User: What surface of the inner membrane lipoprotein DcrB does this 71-residue minibinder cover?

Target: MRKFIRYLSVGLLVIGLAACDQKKDNTSDTHSAAASQQAAQTITLPGGKLSFTLPSGMSDQTGKLGTTTNNMHVYANSNGQQAVIVIVGSATNDGLDVLTQRLEDQQRNRDPQLQVVSDKAITLSGQPAQQLDTVISAKNQTNWSTVVMTKVDGKLVTLQISLPADNQAQSQTIAEDIVKTITLN

Starting binder: MTKEELLKKLQKEFKELRKELEKEFEEDGYTNQFELNIVLSLIFLSAIYPTEKEAKEIREAMRSFLKAIIQ

Folding the sequences together gives this model.
């Protein structure tokens, strides 16, 4: 029952790469390069206030959230093991440190053995942000979670990166590579 | 509603939603914990958003997402 994963992998990556990259010659040596180059995609949210770059192999799954809002965005790879979730909320006067603690407490309530890998203040395009990295266990699986929290025009914005935790160092590297690409405005 | 009351309500709904999802996956013969963990991530994020309206919208989006992946 992984229908959305198969839907993602069929629709976007093969057609775009094959059609556009033929200017150079695609017959002998481009298959492995083109397949591995289904390109890191730079995403710019509506309004242009937030941009980031997805790893290759991920596609927009936001339509599966229904039609109720345009403030939530979901991207995932073909098998759904990697996901990026972006939510743009309302204005808040709560500090990012308080919000980070609430998030950690919620994760700990689900997983009493929650592993907090990092909880750090960072800067995105000169703006304050907070990054919470955790490993969460649920029902025979472990999951790497990076959540970046910031404010844009006073509105809370979160970007969550969900990855496998089989290789925590690899998932940490993937998450940091995405976080480094986040720009505001 | 106070922020503390909203958080307690969301925590209760998180537990109920998780149990509902686990039951639905098992009844359909579907046990993909990765997809369940994506939904749980959305539930965690709903705990930090400032209004009950936003929390409801996140939860409704999660339910729509789950229906799409199990049908």
């Amino acid at each position: 029952m992984r229908k959305f994963i198969r839907y993602l992998s069929v629709g976007l990556l093969v057609i775009g790469l094959a059609a556009c990259d033929q200017k150079k010659d695609n017959t002998s040596d481009t298959h492995s390069a083109a397949a591995s180059q289904q390109a890191a995609q730079t995403i710019t949210l509506p309004g242009g206030k937030l941009s980031f770059t997805l790893p290759s192999g991920m596609s927009d799954q936001t339509g599966k959230l229904g039609t109720t809002t345009n403030n939530m965005h979901v991207y995932a790879n073909s098998n759904g093991q990697q996901a990026v979730i972006v939510i743009v909320g309302s204005a808040t006067n709560d500090g990012l440190d308080v919000l980070t603690q609430r998030l950690e407490d919620q994760q700990r309530n689900r997983d009493p053995q929650l592993q907090v890998v990092s909880d750090k203040a960072i800067t995105l395009s000169g703006q304050p942000a907070q990054q919470l990295d955790t490993v969460i266990s649920a029902k025979n699986q472990t999951n790497w979670s990076t959540v970046v929290m910031t404010k844009v025009d006073g509105k809370l914005v979160t970007l969550q990166i969900s990855l496998p935790a089989d290789n925590q160092a690899q998932s940490q590297t993937i998450a940091e590579d995405i976080v480094k690409t986040i720009t505001l405005n | 509603m106070t922020k503390e009351e909203l958080l307690k309500k969301l925590q209760k709904e998180f537990k109920e939603l998780r149990k509902e999802l686990e039951k639905e996956f098992e009844e359909d013969g579907y046990t993909n914990q990765f997809e369940l963990n994506i939904v749980l991530s959305l539930i965690f994020l709903s705990a930090i958003y400032p209004t009950e309206k936003e929390a409801k919208e996140i939860r409704e989006a999660m339910r729509s997402f789950l229906k799409a992946i199990i049908q």

Advisor: Its three helices cover a face of the target's sheet, around I85, I87 and T158, and the flanking target helices that carry K64, L65, R102, Q106 and R110. Every structure and binding outcome here is computed, and none is measured. Each mutant is ranked against the reference, meaning the best design so far.

User: Binder R18, in helix 1, lies against the like-charged target R110. Binder E54, in helix 3, touches target G89 and hydrogen-bonds to S90. Is predicted binding weaker or stronger with R18L and E54L?

Advisor: Weaker. The mutant has no reliably predicted placement, so its contacts cannot be read. Losing the bonds to target S90 may matter, but the substitutions cannot be judged separately.

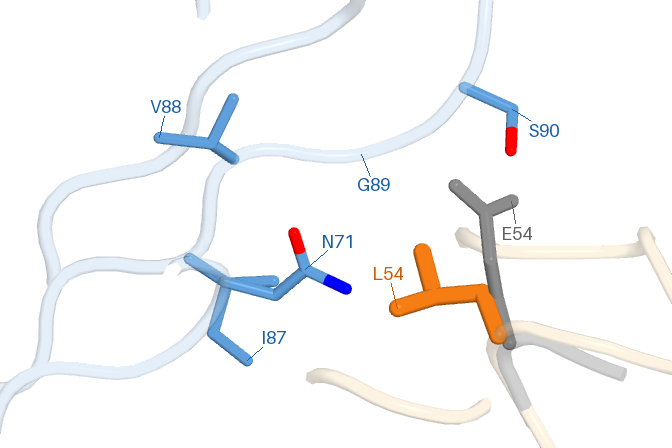
Binder E54L near target G89 and S90, with the old side chain gray, the new one orange and target residues blue. Throughout, dashed lines are the polar contacts of just the one model drawn; the text follows the consensus of the predictions, so the two can differ.

User: Binder E35, in helix 2, has no lasting target contact, while E54 bonds to target S90. What's the verdict on E35Q with E54T?

Advisor: Unfavorable: weaker predicted binding, again with an uncertain placement. Both mutants so far replace E54, which suggests that glutamate's reach toward target S90 is useful.

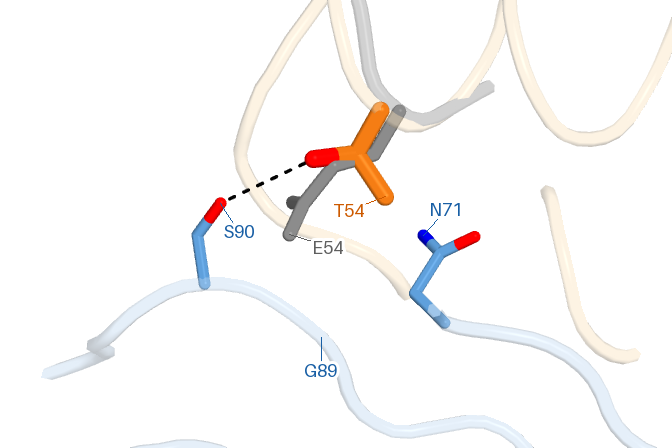
Binder E54T with target N71, G89 and S90.

User: In the binder loop after helix 2, Y49 hydrogen-bonds to target I87 and T158, and P50 rests on target S90 and T92. Would Y49F with P50L hurt the binder's grip?

Advisor: Yes, it is predicted to weaken binding, and no trustworthy pose emerges. Removing tyrosine's hydroxyl or proline's rigidity could be responsible.

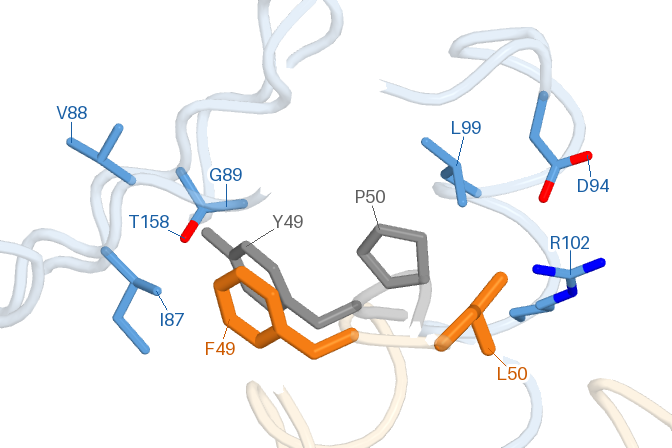
Binder Y49F and P50L with target I87, G89, L99 and T158.

User: Binder F44, in helix 2, lies against target Q106, Q107, R110 and I136. Classify F44D as affinity-enhancing, affinity-reducing or neutral.

Advisor: Strongly affinity-enhancing in the prediction, so this becomes the reference. D44 still touches target Q106 and forms a salt bridge with R110. As the only substitution, it earns the credit: a carboxylate probably suits this polar, positively charged patch better than an aromatic ring does.

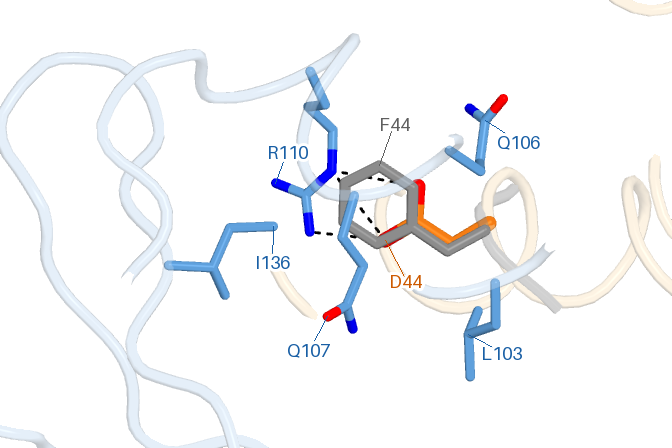
Binder F44D with target Q106, Q107, R110 and I136.

User: Binder Y49 sits among target I87, G89, L156 and T158. Binder S64, in helix 3, bonds to the backbone of target K64 and touches L65. Is Y49N with S64N favorable or unfavorable?

Advisor: Favorable by a large predicted margin, and both carry forward. N49 hydrogen-bonds to the backbone of target S90 and touches T92, while N64 bonds to the backbone of target L65. A small polar residue at the strand's end may seat the binder better than a ring on the sheet, though either substitution could contribute.

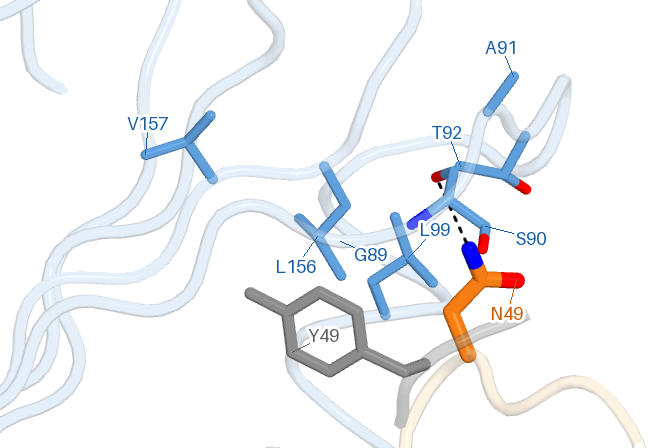
Binder Y49N with target G89, S90, A91 and T92.

User: Binder D44 pairs with target R110, and its neighbor L45 nestles among target I85, I87, L103, V147 and Q160. Weaker or stronger with D44G and L45P?

Advisor: Weaker, as modelled. G44 only grazes target L103 and Q106, and P45 meets target I87 and T158. The salt bridge is gone, and both new residues tend to destabilize helices, which probably adds to the cost.

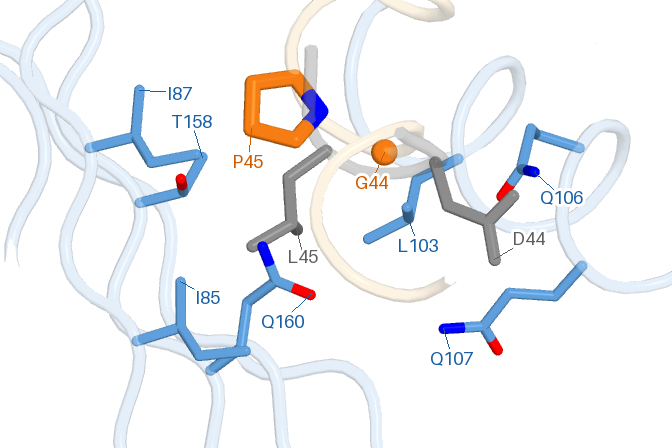
Binder D44G and L45P with target I85, I87, L103, Q106 and T158.

User: Binder L42, in helix 2, touches target V74 and I85, and N49 bonds to target S90. What's the verdict on L42F with N49L?

Advisor: Unfavorable: much weaker predicted binding. The binder shifts, with F42 against target A83, V84, I85, Q160 and S162, and L49 scarcely reaching target I87. The larger ring may displace helix 2, and leucine's side chain cannot hydrogen-bond.

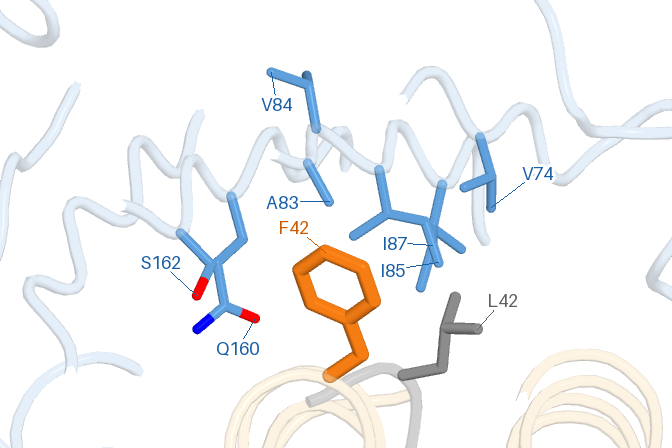
Binder L42F with target V74, A83, I85, Q160 and S162.

User: Binder S41, in helix 2, hydrogen-bonds to target R110. Binder F65, in helix 3, rests on target K64, L65 and V74. Would S41T with F65W hurt the grip?

Advisor: Yes, binding is expected to weaken. T41 touches target I85 and Q160 but lacks the R110 bond, while W65 keeps the old contacts and adds target Q61. The lost bond or the extra bulk may be the cost.

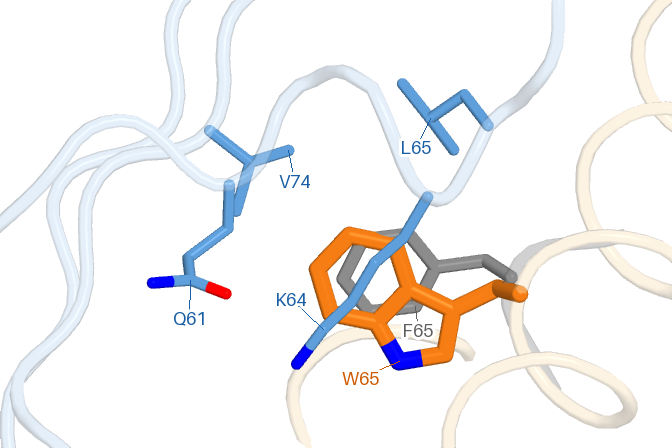
Binder F65W with target Q61, K64, L65 and V74.

User: Binder F34, early in helix 2, touches target G80, Q81 and Q141, and S41 bonds to target R110. How would you classify F34Y with S41N?

Advisor: Neutral for predicted affinity, so the reference stays. Y34 adds contact with target N143 and P164, and N41 bonds to target R110 and Q160. Both seem to preserve the old roles, and the extra contacts bring no clear gain.

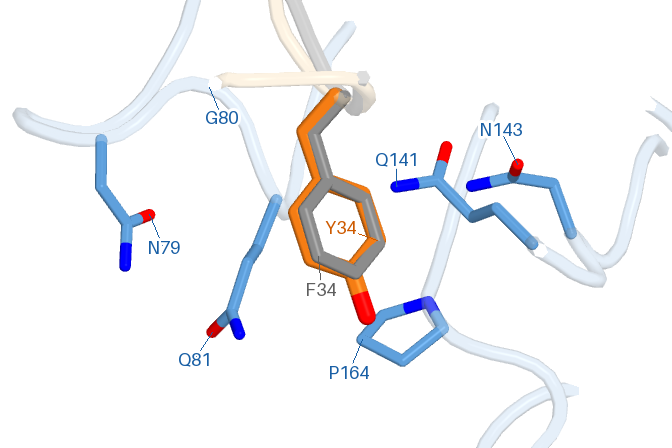
Binder F34Y with target G80, Q81, Q141, N143 and P164.

User: Binder I38, in helix 2, touches target A83, and N49 meets target S90 and T92. State whether I38L with N49Y is favorable or unfavorable.

Advisor: Very unfavorable in the prediction. The binder moves, L38 meets target V74 and I85, and Y49 regains its bonds to target I87 and T158. Tyrosine may make those bonds at the expense of the overall fit, though I38L could share the blame.

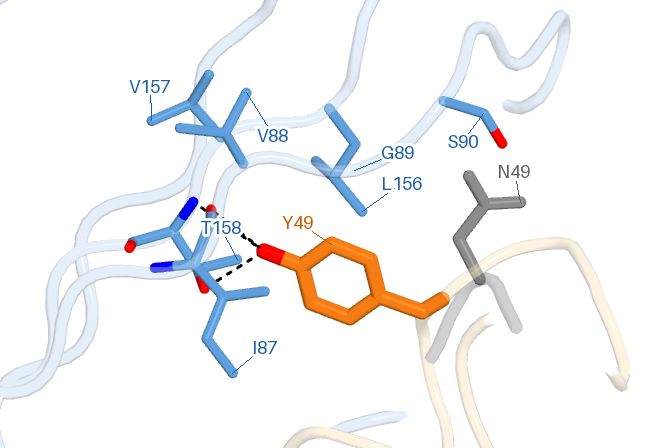
Binder N49Y with target I87, G89, S90, L156 and T158.

User: In helix 1, binder R18 bonds to target Q106 and lies against R110, while E22 just brushes target K139. Weaker or stronger with R18V and E22D?

Advisor: Much weaker, by prediction. In an altered pose, V18 has no persistent target contact and D22 touches target K139. Both mutants replacing R18 fare worse, so its long polar side chain may be useful despite the nearby positive charge.

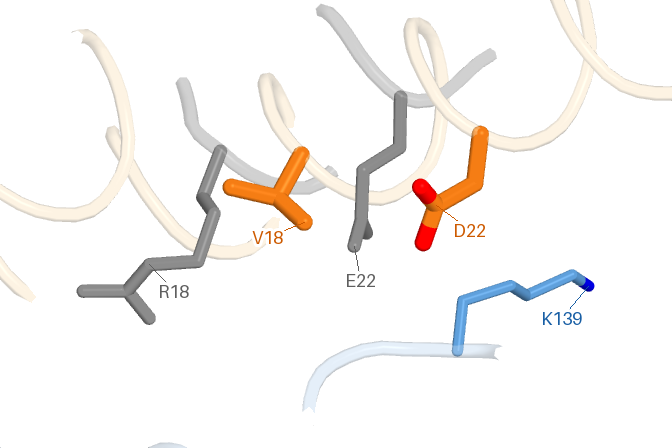
Binder R18V and E22D near target K139, with the old binder laid onto the new pose.

User: Binder F34 lies on target G80, Q81 and Q141, and F65 on target K64, L65 and V74. What's the verdict on F34Y with F65Y?

Advisor: Indifferent: no real change in predicted binding. Each tyrosine keeps those contacts, suggesting that the rings do the work and the hydroxyls are simply tolerated.

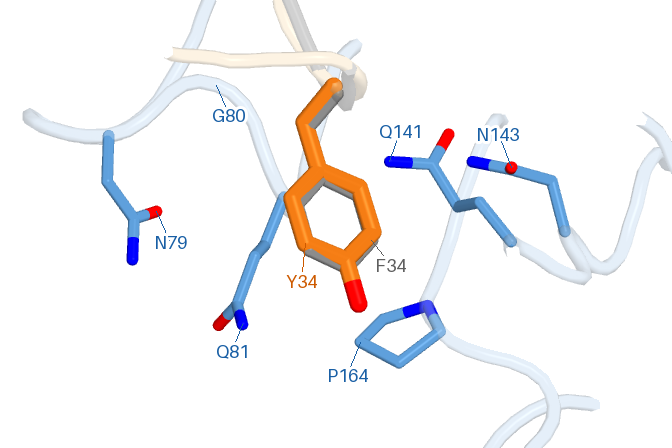
Binder F34Y with target G80, Q81 and Q141.

User: Binder E60, in helix 3, touches target T68, and F65 shares a backbone hydrogen bond with target K64. Would E60K with F65Y hurt the grip?

Advisor: No, predicted binding holds steady. K60 makes no regular target contact, and Y65 behaves like phenylalanine. The contact with target T68 therefore looks dispensable.

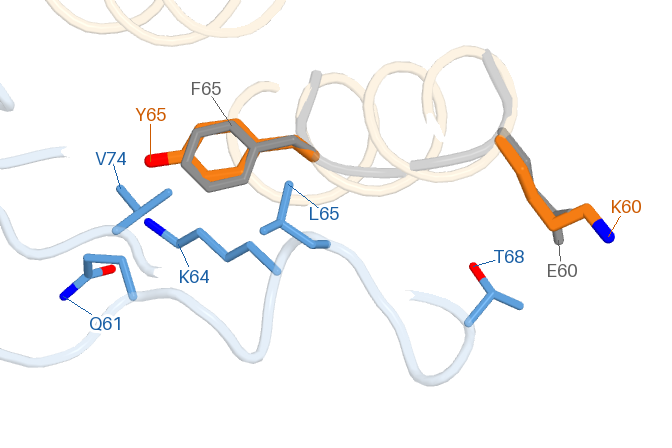
Binder E60K and F65Y with target K64, L65, T68 and V74.

User: Binder I38 rests on target A83, and I69, late in helix 3, only skims target K64. Classify I38Y with I69E.

Advisor: Strongly affinity-reducing, as computed. The binder repositions, Y38 lies on target L65 and I85, and E69 has no stable target partner. Both replacements of I38 accompany a shifted pose, so isoleucine's shape may matter, although neither comes alone.

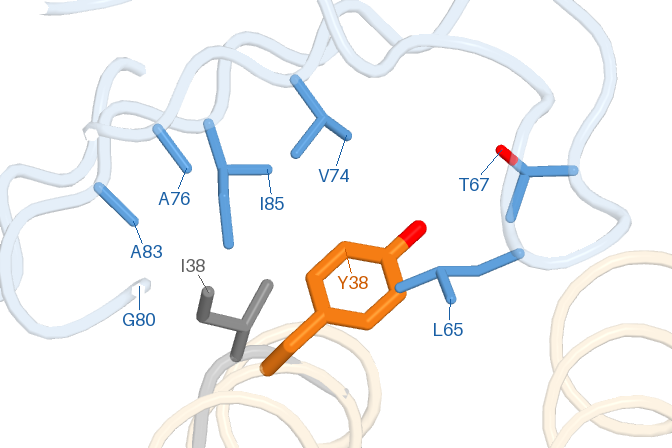
Binder I38Y with target L65, V74, A83 and I85.

User: Binder L7, in helix 1, touches target R102, and L40, in helix 2, touches target R110. Is L7W with L40D favorable or unfavorable?

Advisor: Neither; the prediction looks neutral. W7 hydrogen-bonds to target Q106 and D40 forms a salt bridge with target R110. The pose changes and binder E26 loses its salt bridge to target K139, so gains and losses may cancel.

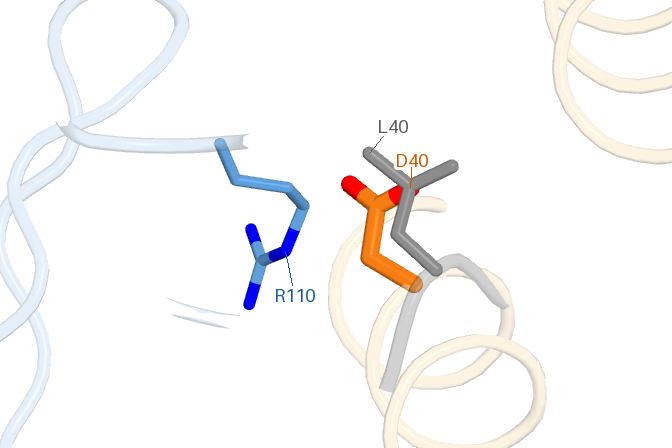
Binder L40D with target R110.

User: In helix 3, the backbone of binder E57 bonds to target T68, and A61 touches target L65. Weaker or stronger with E57N and A61L?

Advisor: Weaker in the prediction. N57 touches target T69 instead, and L61 lies against target G66 and T67. A larger residue at binder position 61 may disturb the fit beside this target loop, or the lost backbone bond may contribute.

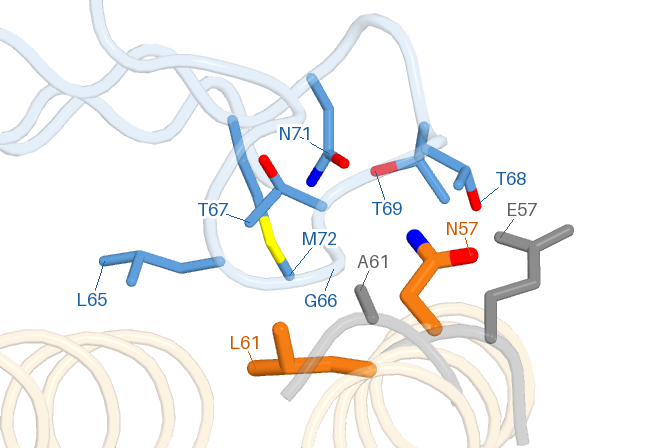
Binder E57N and A61L with target L65, G66, T67, T68 and T69.

User: Binder N49 bonds to target S90, and A61 sits against target L65. What's the verdict on N49G with A61M?

Advisor: Unfavorable: far weaker predicted binding. G49 loses steady contact, and M61 meets target M72. Every mutant replacing N49 falls sharply, which points to the asparagine, though bulk at binder position 61 may also hurt.

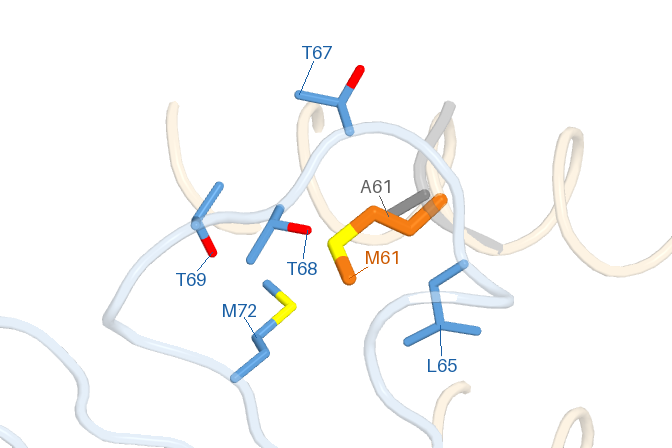
Binder A61M with target L65, T68 and M72.

User: Binder D28, in helix 1, has no consistent target contact, and I58, in helix 3, only grazes target T69 and M72. Would D28S with I58W hurt the grip?

Advisor: No, it is predicted to improve it, and this becomes the reference. W58 hydrogen-bonds to target T69 and N71 and lies against M72 and I87, while S28 remains unengaged. The indole plausibly fills underused space, but its effect is not separated from that of D28S.

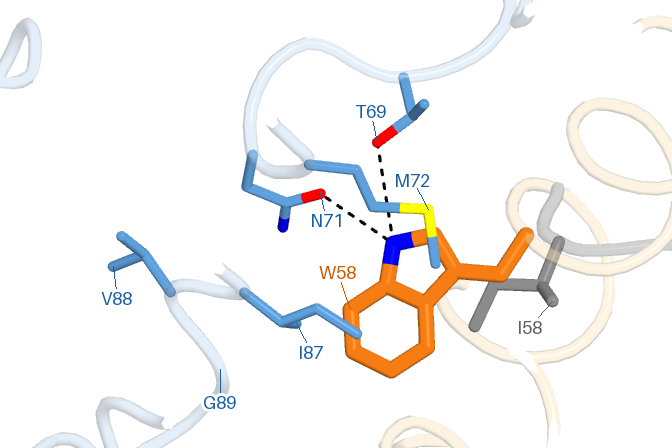
Binder I58W with target T69, N71, M72 and I87.

User: Which design ranks best overall?

Advisor: The one carrying D28S, F44D, Y49N, I58W and S64N. Its predicted binding is far better than the starting design's, and its interface is modelled with confidence.

Final binder: MTKEELLKKLQKEFKELRKELEKEFEESGYTNQFELNIVLSLIDLSAINPTEKEAKEWREAMRNFLKAIIQ

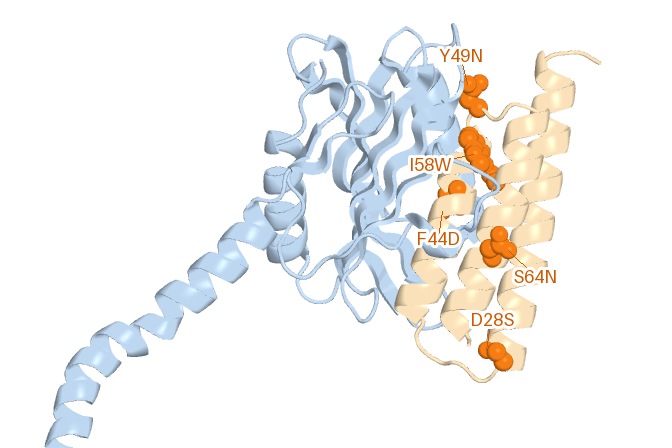
The whole final complex, with the target pale blue, the binder pale orange and side chains that differ from the start as orange spheres.

User: What does this target want from a binder?

Advisor: The predictions favor a hydrophobic center with polar edges. Binder I38, L42, L45 and I48 supply aliphatic packing against the target's sheet and adjoining helix. The clearest preference is aspartate at binder position 44, facing target R110, which also hydrogen-bonds with binder N37 and S41.

The other preferences rest on paired substitutions. On the binder, they favor asparagine at 49 and glutamate at 54 for target S90, tryptophan at 58 beside target N71 and M72, asparagine at 64 for the backbone of target L65, and keeping R18. Binder positions 34 and 65 accept phenylalanine or tyrosine.

The predictions argue against glycine and proline in the middle of helix 2, reshaping binder I38, and adding bulk at binder positions 42 or 61. Extra contacts alone do not ensure better predicted binding, particularly when the binder shifts to make them.